User: The target is methylated-DNA--protein-cysteine methyltransferase, a DNA repair protein, from Treponema. Its site spans helices and loops, with both hydrophobic and charged side chains.

Target sequence: MVYEYFDSPIGKILIISDNSGLKELRFIKKESITNLAEQTQDNFTKAAQICKQAKEELQKYFEGRLKQFTVQLSPEGTNFQKSVWKELCKIPYGKTLSYKQIAENLNNPKSCRAVGNANGKNPIPIIIPCHRVICTGGKLGGFSAGLDRKRFLLYLEQKECQIELIPFVDNL

Starting minibinder: MKNLSPFERKMEILLALFRILVREQDYPAEITYEKLRELIKKEYEKEGKLEEFKIFEKELKKEYKILEEEQKRR

Modelled complex:
Amino acid sequence: MVYEYFDSPIGKILIISDNSGLKELRFIKKESITNLAEQTQDNFTKAAQICKQAKEELQKYFEGRLKQFTVQLSPEGTNFQKSVWKELCKIPYGKTLSYKQIAENLNNPKSCRAVGNANGKNPIPIIIPCHRVICTGGKLGGFSAGLDRKRFLLYLEQKECQIELIPFVDNL
Amino acid sequence: MKNLSPFERKMEILLALFRILVREQDYPAEITYEKLRELIKKEYEKEGKLEEFKIFEKELKKEYKILEEEQKRR
């Protein structure tokens, strides 16, 4: 496993990859940076490149310059979870679907609750866009990183919302 | 999702950011409020809407009071 950090405007993100792809994005507190004991050495050259690419794409995303991530993903989960996360990745930037619509796209329209659970267990938020799934009628539902972050991401993806947020947070 | 203008969305982003910084990242509410208020005021000035900033400032101050109270209780 290779680890990398990204200072996003909505919190510090730990990026975790192996040679098969990006495994996890985790929001961490600034003072919680521990000795991630020395990244296991050397044989993870692809993993280091994947982390670097993820960090660069996240930078562009928060600056409003990236609408589709291209970094290779390799999240761990059940076959059902992976099928849900794959459907999430089809939701375009600035668009939303309901949990019911995701269940219908999976040809399993009775699975709405299970879709919600899988959505909430997404190990790679933002890049697998679980924030783009909302309740029928427009209510936000849940988000593993908190509803304030979900609101932030949804509004950020609306057109013409350019703000230089990263420099602002860096100077607090 | 509300049907907001681009400027209104920018303000909603900044309000959400305020909550994230204080609640999730443990930034001091008062310092964060003061710096964010100045950023938002400049955004209103750029749009020629400084009088309208007074209305938004009341909303921002309400958020500040809520966040400050929550932070003190921890």

Advisor: All structures and outcomes here are computed predictions, untested by experiment. Each design is compared with the reference, the best so far, initially your starting sequence. Substituted residues are the binder's, and their contact partners are the target's.

User: Binder M1 touches target L154 and Y155, and E12 also meets Y155. Does binding get worse or better with M1Y/E12F?

Advisor: Worse, the prediction says. Both rings keep those contacts and Y1 hydrogen-bonds to Q158, but binder R9 loses Y155, possibly through crowding.

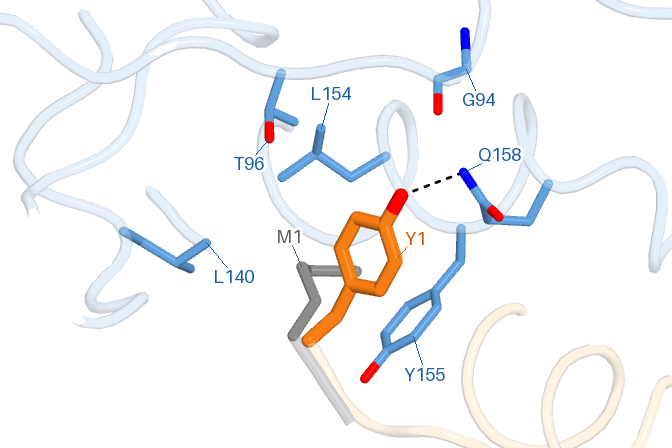
M1Y near target L154, Y155 and Q158, with the old side chain gray, the new one orange and target residues blue. In every panel, a dashed line is a polar contact in that particular model; the discussion ignores those that don't recur across predictions.

User: K35, in the second helix, lies against F168 and L172 and hydrogen-bonds to the N171 backbone. With E12 on Y155 changing too, is E12Y/K35Y a gain, a loss or no change?

Advisor: A large predicted loss. The tyrosines preserve the packing, but the bond to N171 disappears, which may contribute.

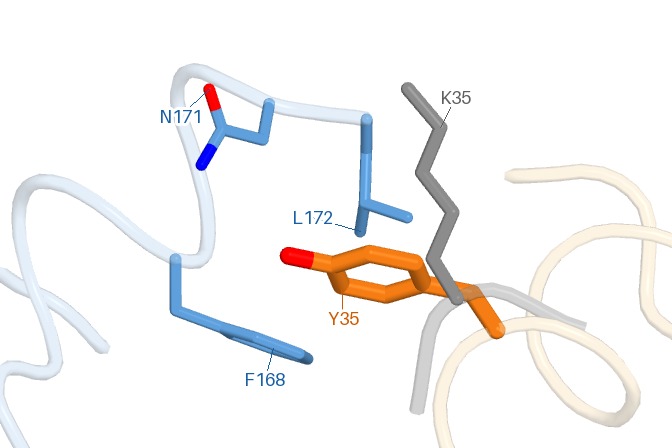
K35Y beside target F168, N171 and L172.

User: How would E12R/K35M, at those same contacts, change the interaction?

Advisor: It is expected to weaken it greatly. The binder has no reliable placement, so the cause is unclear, though methionine's side chain cannot donate lysine's hydrogen bond.

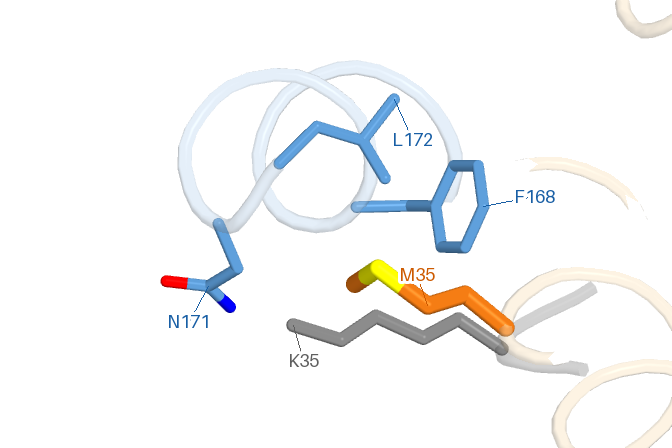
K35M beside target F168, N171 and L172.

User: R19 forms a salt bridge with D148, and L21 touches V169 and L172. Does R19D/L21A improve or worsen binding?

Advisor: It sharply worsens predicted binding, leaving the arrangement uncertain. Aspartate probably repels D148, while alanine offers less hydrophobic surface.

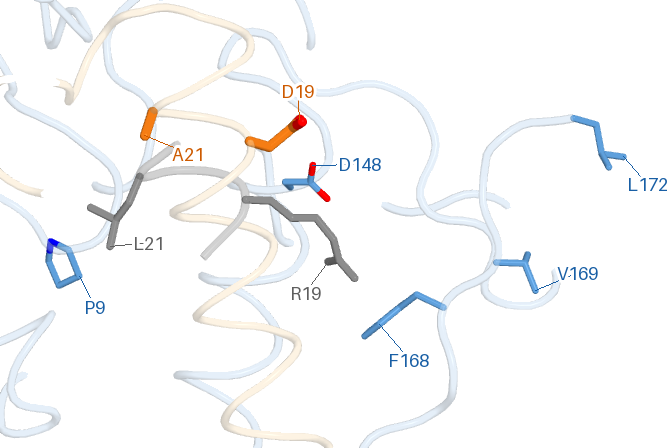
R19D/L21A near target D148, V169 and L172.

User: L4 touches Y155, L14 touches I163, and I13 sits among F152, Y155, C161 and I163. Is binding worse or better with L4M/I13V/L14I/K35M?

Advisor: Worse, as modelled. I14 keeps I163, but M4 loses steady contact, V13 misses C161 and I163, and M35 lacks the N171 bond. Reduced packing may be part of the cost.

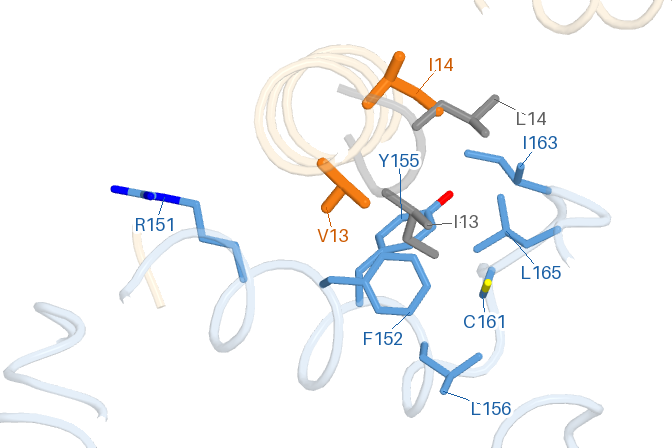
I13V/L14I near target F152, Y155, C161 and I163.

User: I20 rests against target I10, D148 and R149, while R23 pairs with D148 and D26 with target K29. With L4 on Y155 also replaced, is L4I/I20R/R23I/D26L a gain or a loss?

Advisor: A heavy computed loss, with no dependable pose. Removing two salt bridges and putting positive charge beside R149 are plausible causes.

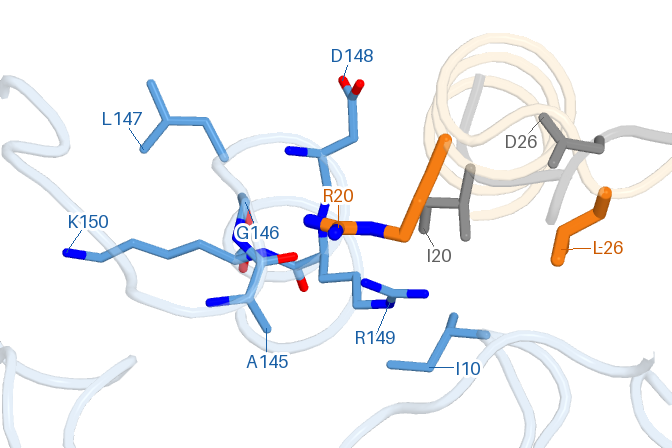
I20R/D26L laid onto the reference pose, near target I10, D148 and R149.

User: L36 touches F168. How would L4F/R19M/K35F/L36I, which also alters partners of Y155, D148 and N171, change the interaction?

Advisor: It would weaken it, by prediction. F4 keeps Y155, M19 touches D148 without a charge, F35 retains only F168, and I36 loses steady contact. Binder R23 also loses D148, so missing salt bridges may matter.

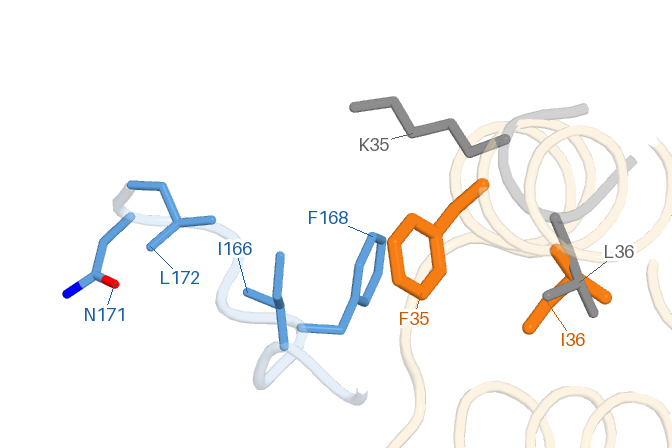
K35F/L36I near target F168, N171 and L172.

User: E24 touches R149, next to R19's partner D148. Does R19H/E24H improve or worsen binding?

Advisor: It is predicted to worsen it. H24 still touches R149, and H19 hydrogen-bonds to D148, but mostly neutral histidine probably stands in poorly for arginine.

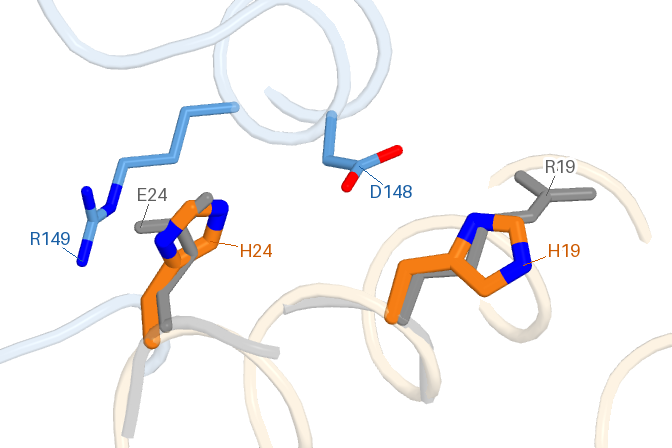
R19H/E24H beside target D148 and R149.

User: L17 contacts F152, F168 and V169. Is binding worse or better with L17H/I20Y/L21Q/K35M, which also changes residues facing R149 and L172?

Advisor: Worse in the prediction, and the binder sits differently. H17 hydrogen-bonds to Q162 and Q21 to Q158, Y20 has no stable partner, and M35 moves beside Y155. Replacing the leucines with polar residues may disfavor the original fit.

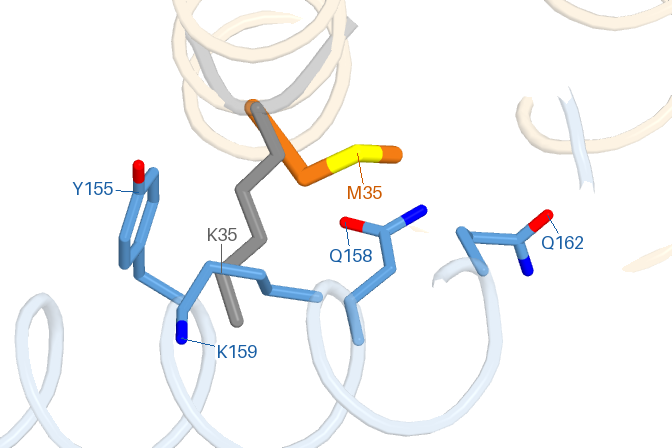
K35M near target Y155, Q158, K159 and Q162, with the old binder laid onto the new pose.

User: A16 touches F152. With R19 at D148 and K35 and L36 at F168 changing too, is A16F/R19K/K35V/L36Y a gain or a loss?

Advisor: A large predicted loss. No trustworthy pose emerges to explain it, although the two new rings may be too bulky.

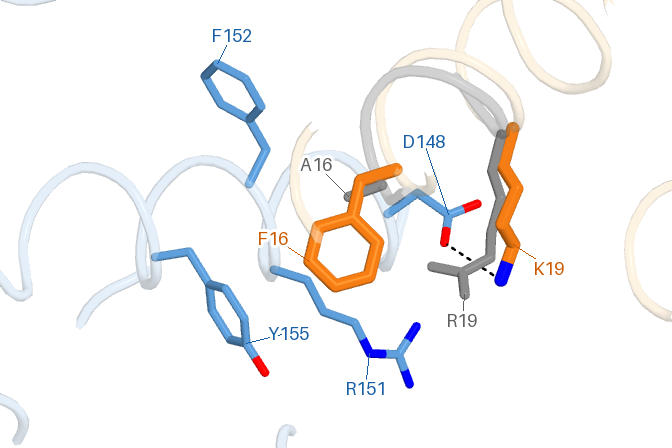
A16F/R19K near target D148, R151 and F152.

User: R9 contacts Y155, Q158 and C161, I13 and L14 share I163, and E24 meets R149. How would R9W/I13M/L14N/E24Q change the interaction?

Advisor: It is expected to weaken it severely, and the binder's position is unresolved. Tryptophan's bulk or asparagine's polarity could be responsible, but neither is isolated.

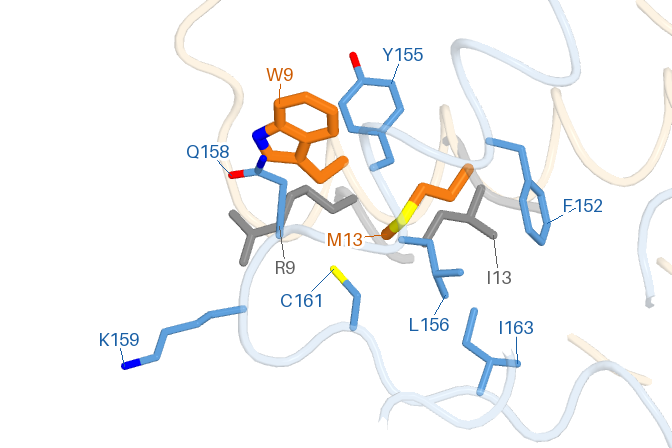
R9W/I13M laid onto the reference pose, near target F152, Y155 and C161.

User: K2 has no steady partner, R19 and I20 meet D148, and D26 pairs with target K29. Does K2R/R19N/I20D/D26R improve or worsen binding?

Advisor: It greatly worsens modelled binding, with no clear placement. Like charges probably repel, with D20 near D148 and R26 near K29.

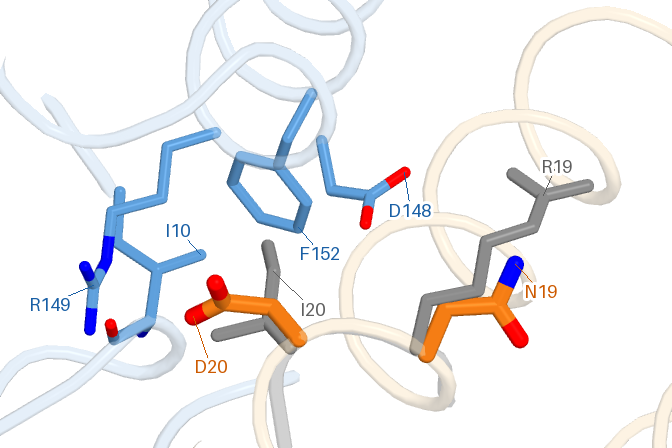
R19N/I20D laid onto the reference pose, near target I10, D148 and R149.

User: M1 and R9 both touch Y155. Does binding get worse or better with M1L/R9M?

Advisor: Better, as predicted, so this becomes the reference. L1 keeps Y155 and forms a backbone-to-backbone hydrogen bond with G138, while M9 lies against Y155 and Q158. A flexible, uncharged chain may suit that aromatic surface, though either substitution could be responsible.

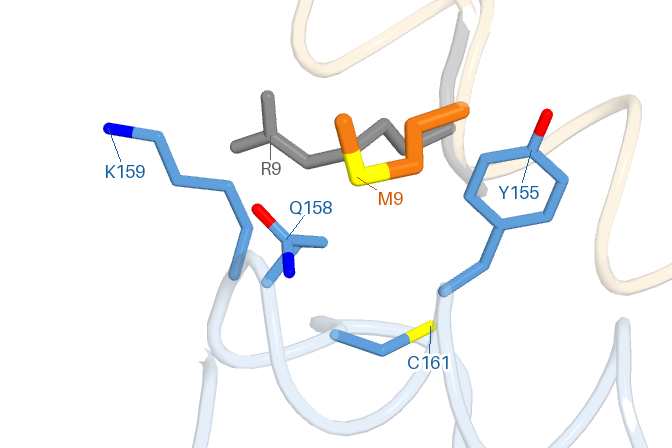
R9M near target Y155, Q158 and C161.

User: L1 now bonds to G138, E12 touches Y155, R23 pairs with D148, and L39 touches F168. Gain, loss or no change from L1V/E12L/R23H/L39M?

Advisor: A predicted loss. L12 keeps Y155 and M39 adds I163, but V1 and H23 lose their partners, which probably outweighs that addition.

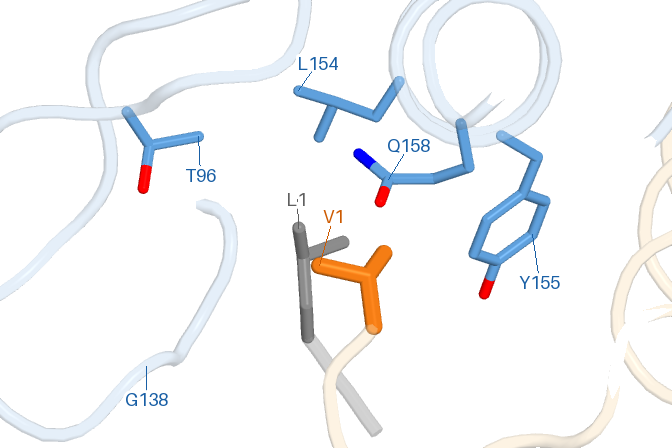
L1V near target G138, L154 and Y155.

User: In the reference, I13 touches F152 and Y155, E24 meets R149, L39 meets F168, and L50 has no steady partner. How would I13M/E24D/L39K/L50I change the interaction?

Advisor: It is predicted to strengthen it, and all four carry forward. M13 adds L156, D24 forms a salt bridge with R149, and K39 lies along I163, L165 and F168 while hydrogen-bonding to the E164 backbone. I50 stays off the interface. The added packing and polar bonds plausibly help together.

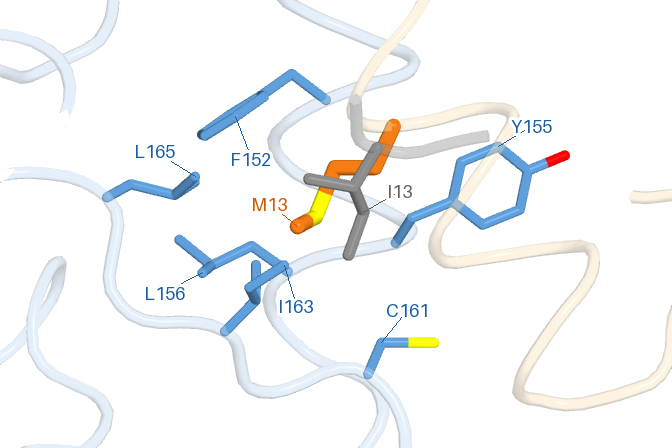
I13M among target F152, Y155 and L156.

User: K10 now touches C161 and I163, T32 grazes L172, and F56 and E63, in the third helix, lack steady target contacts. Does K10R/T32V/F56M/E63M improve or worsen binding?

Advisor: It improves predicted binding and becomes the reference. R10 keeps C161 and hydrogen-bonds to the Q162 backbone, which may help, and binder L21 regains L172. The other three make no steady contact, but could act through the fold.

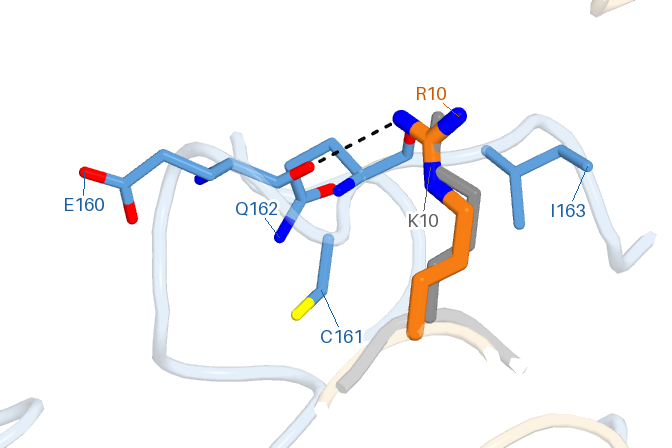
K10R near target C161, Q162 and I163.

User: M9 touches Y155 and Q158, R10 bonds to Q162, A16 now meets D148, and E43 touches I163. Is binding worse or better with M9Y/R10K/A16S/E43R?

Advisor: Far worse, by prediction. Y9 adds C161 and S16 keeps D148, but K10 lacks the Q162 bond and R43 only brushes E164. Binder M13 loses C161 and K39 loses I163, suggesting a poorer fit along that target loop.

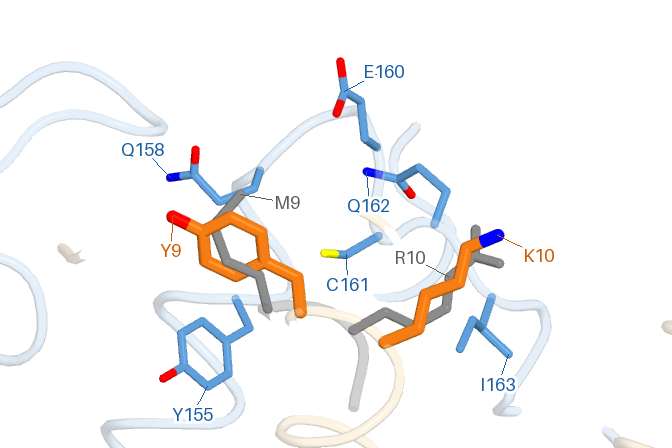
M9Y/R10K near target Y155, C161, Q162 and I163.

User: Which design is best overall?

Advisor: The one carrying M1L/R9M/K10R/I13M/E24D/T32V/L39K/L50I/F56M/E63M. It is predicted to bind far better than the start, with a confidently modelled interface.

Final sequence: LKNLSPFEMRMEMLLALFRILVRDQDYPAEIVYEKLREKIKKEYEKEGKIEEFKIMEKELKKMYKILEEEQKRR

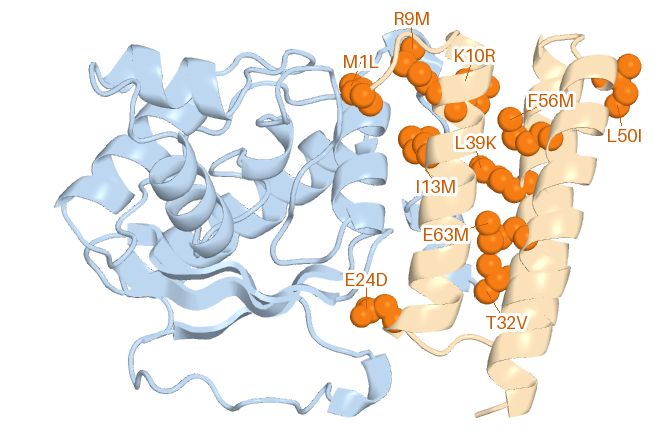
The final complex, with the target pale blue, the binder pale orange and side chains that differ from the start as orange spheres.

User: What does this target want from a binder?

Advisor: The predictions favor nonaromatic hydrophobic side chains along the binder's opening loop and first helix: L1, L4, M9 and M13 around target Y155, L17 against F152 and L165, I20 against target I10, and L21 against L172. In the second helix, L36 covers F168.

They also favor complementary charges, with binder R19 at D148, D24 at R149 and D26 at target K29. Long basic side chains both pack and bond to the target's backbone: R10 reaches Q162, K35 reaches N171 and K39 reaches E164.

They disfavor designs that replace R19 or K35, put charge at position 20, or add aromatic rings at the interface. Because substitutions always come in groups here, each single-position preference remains an inference.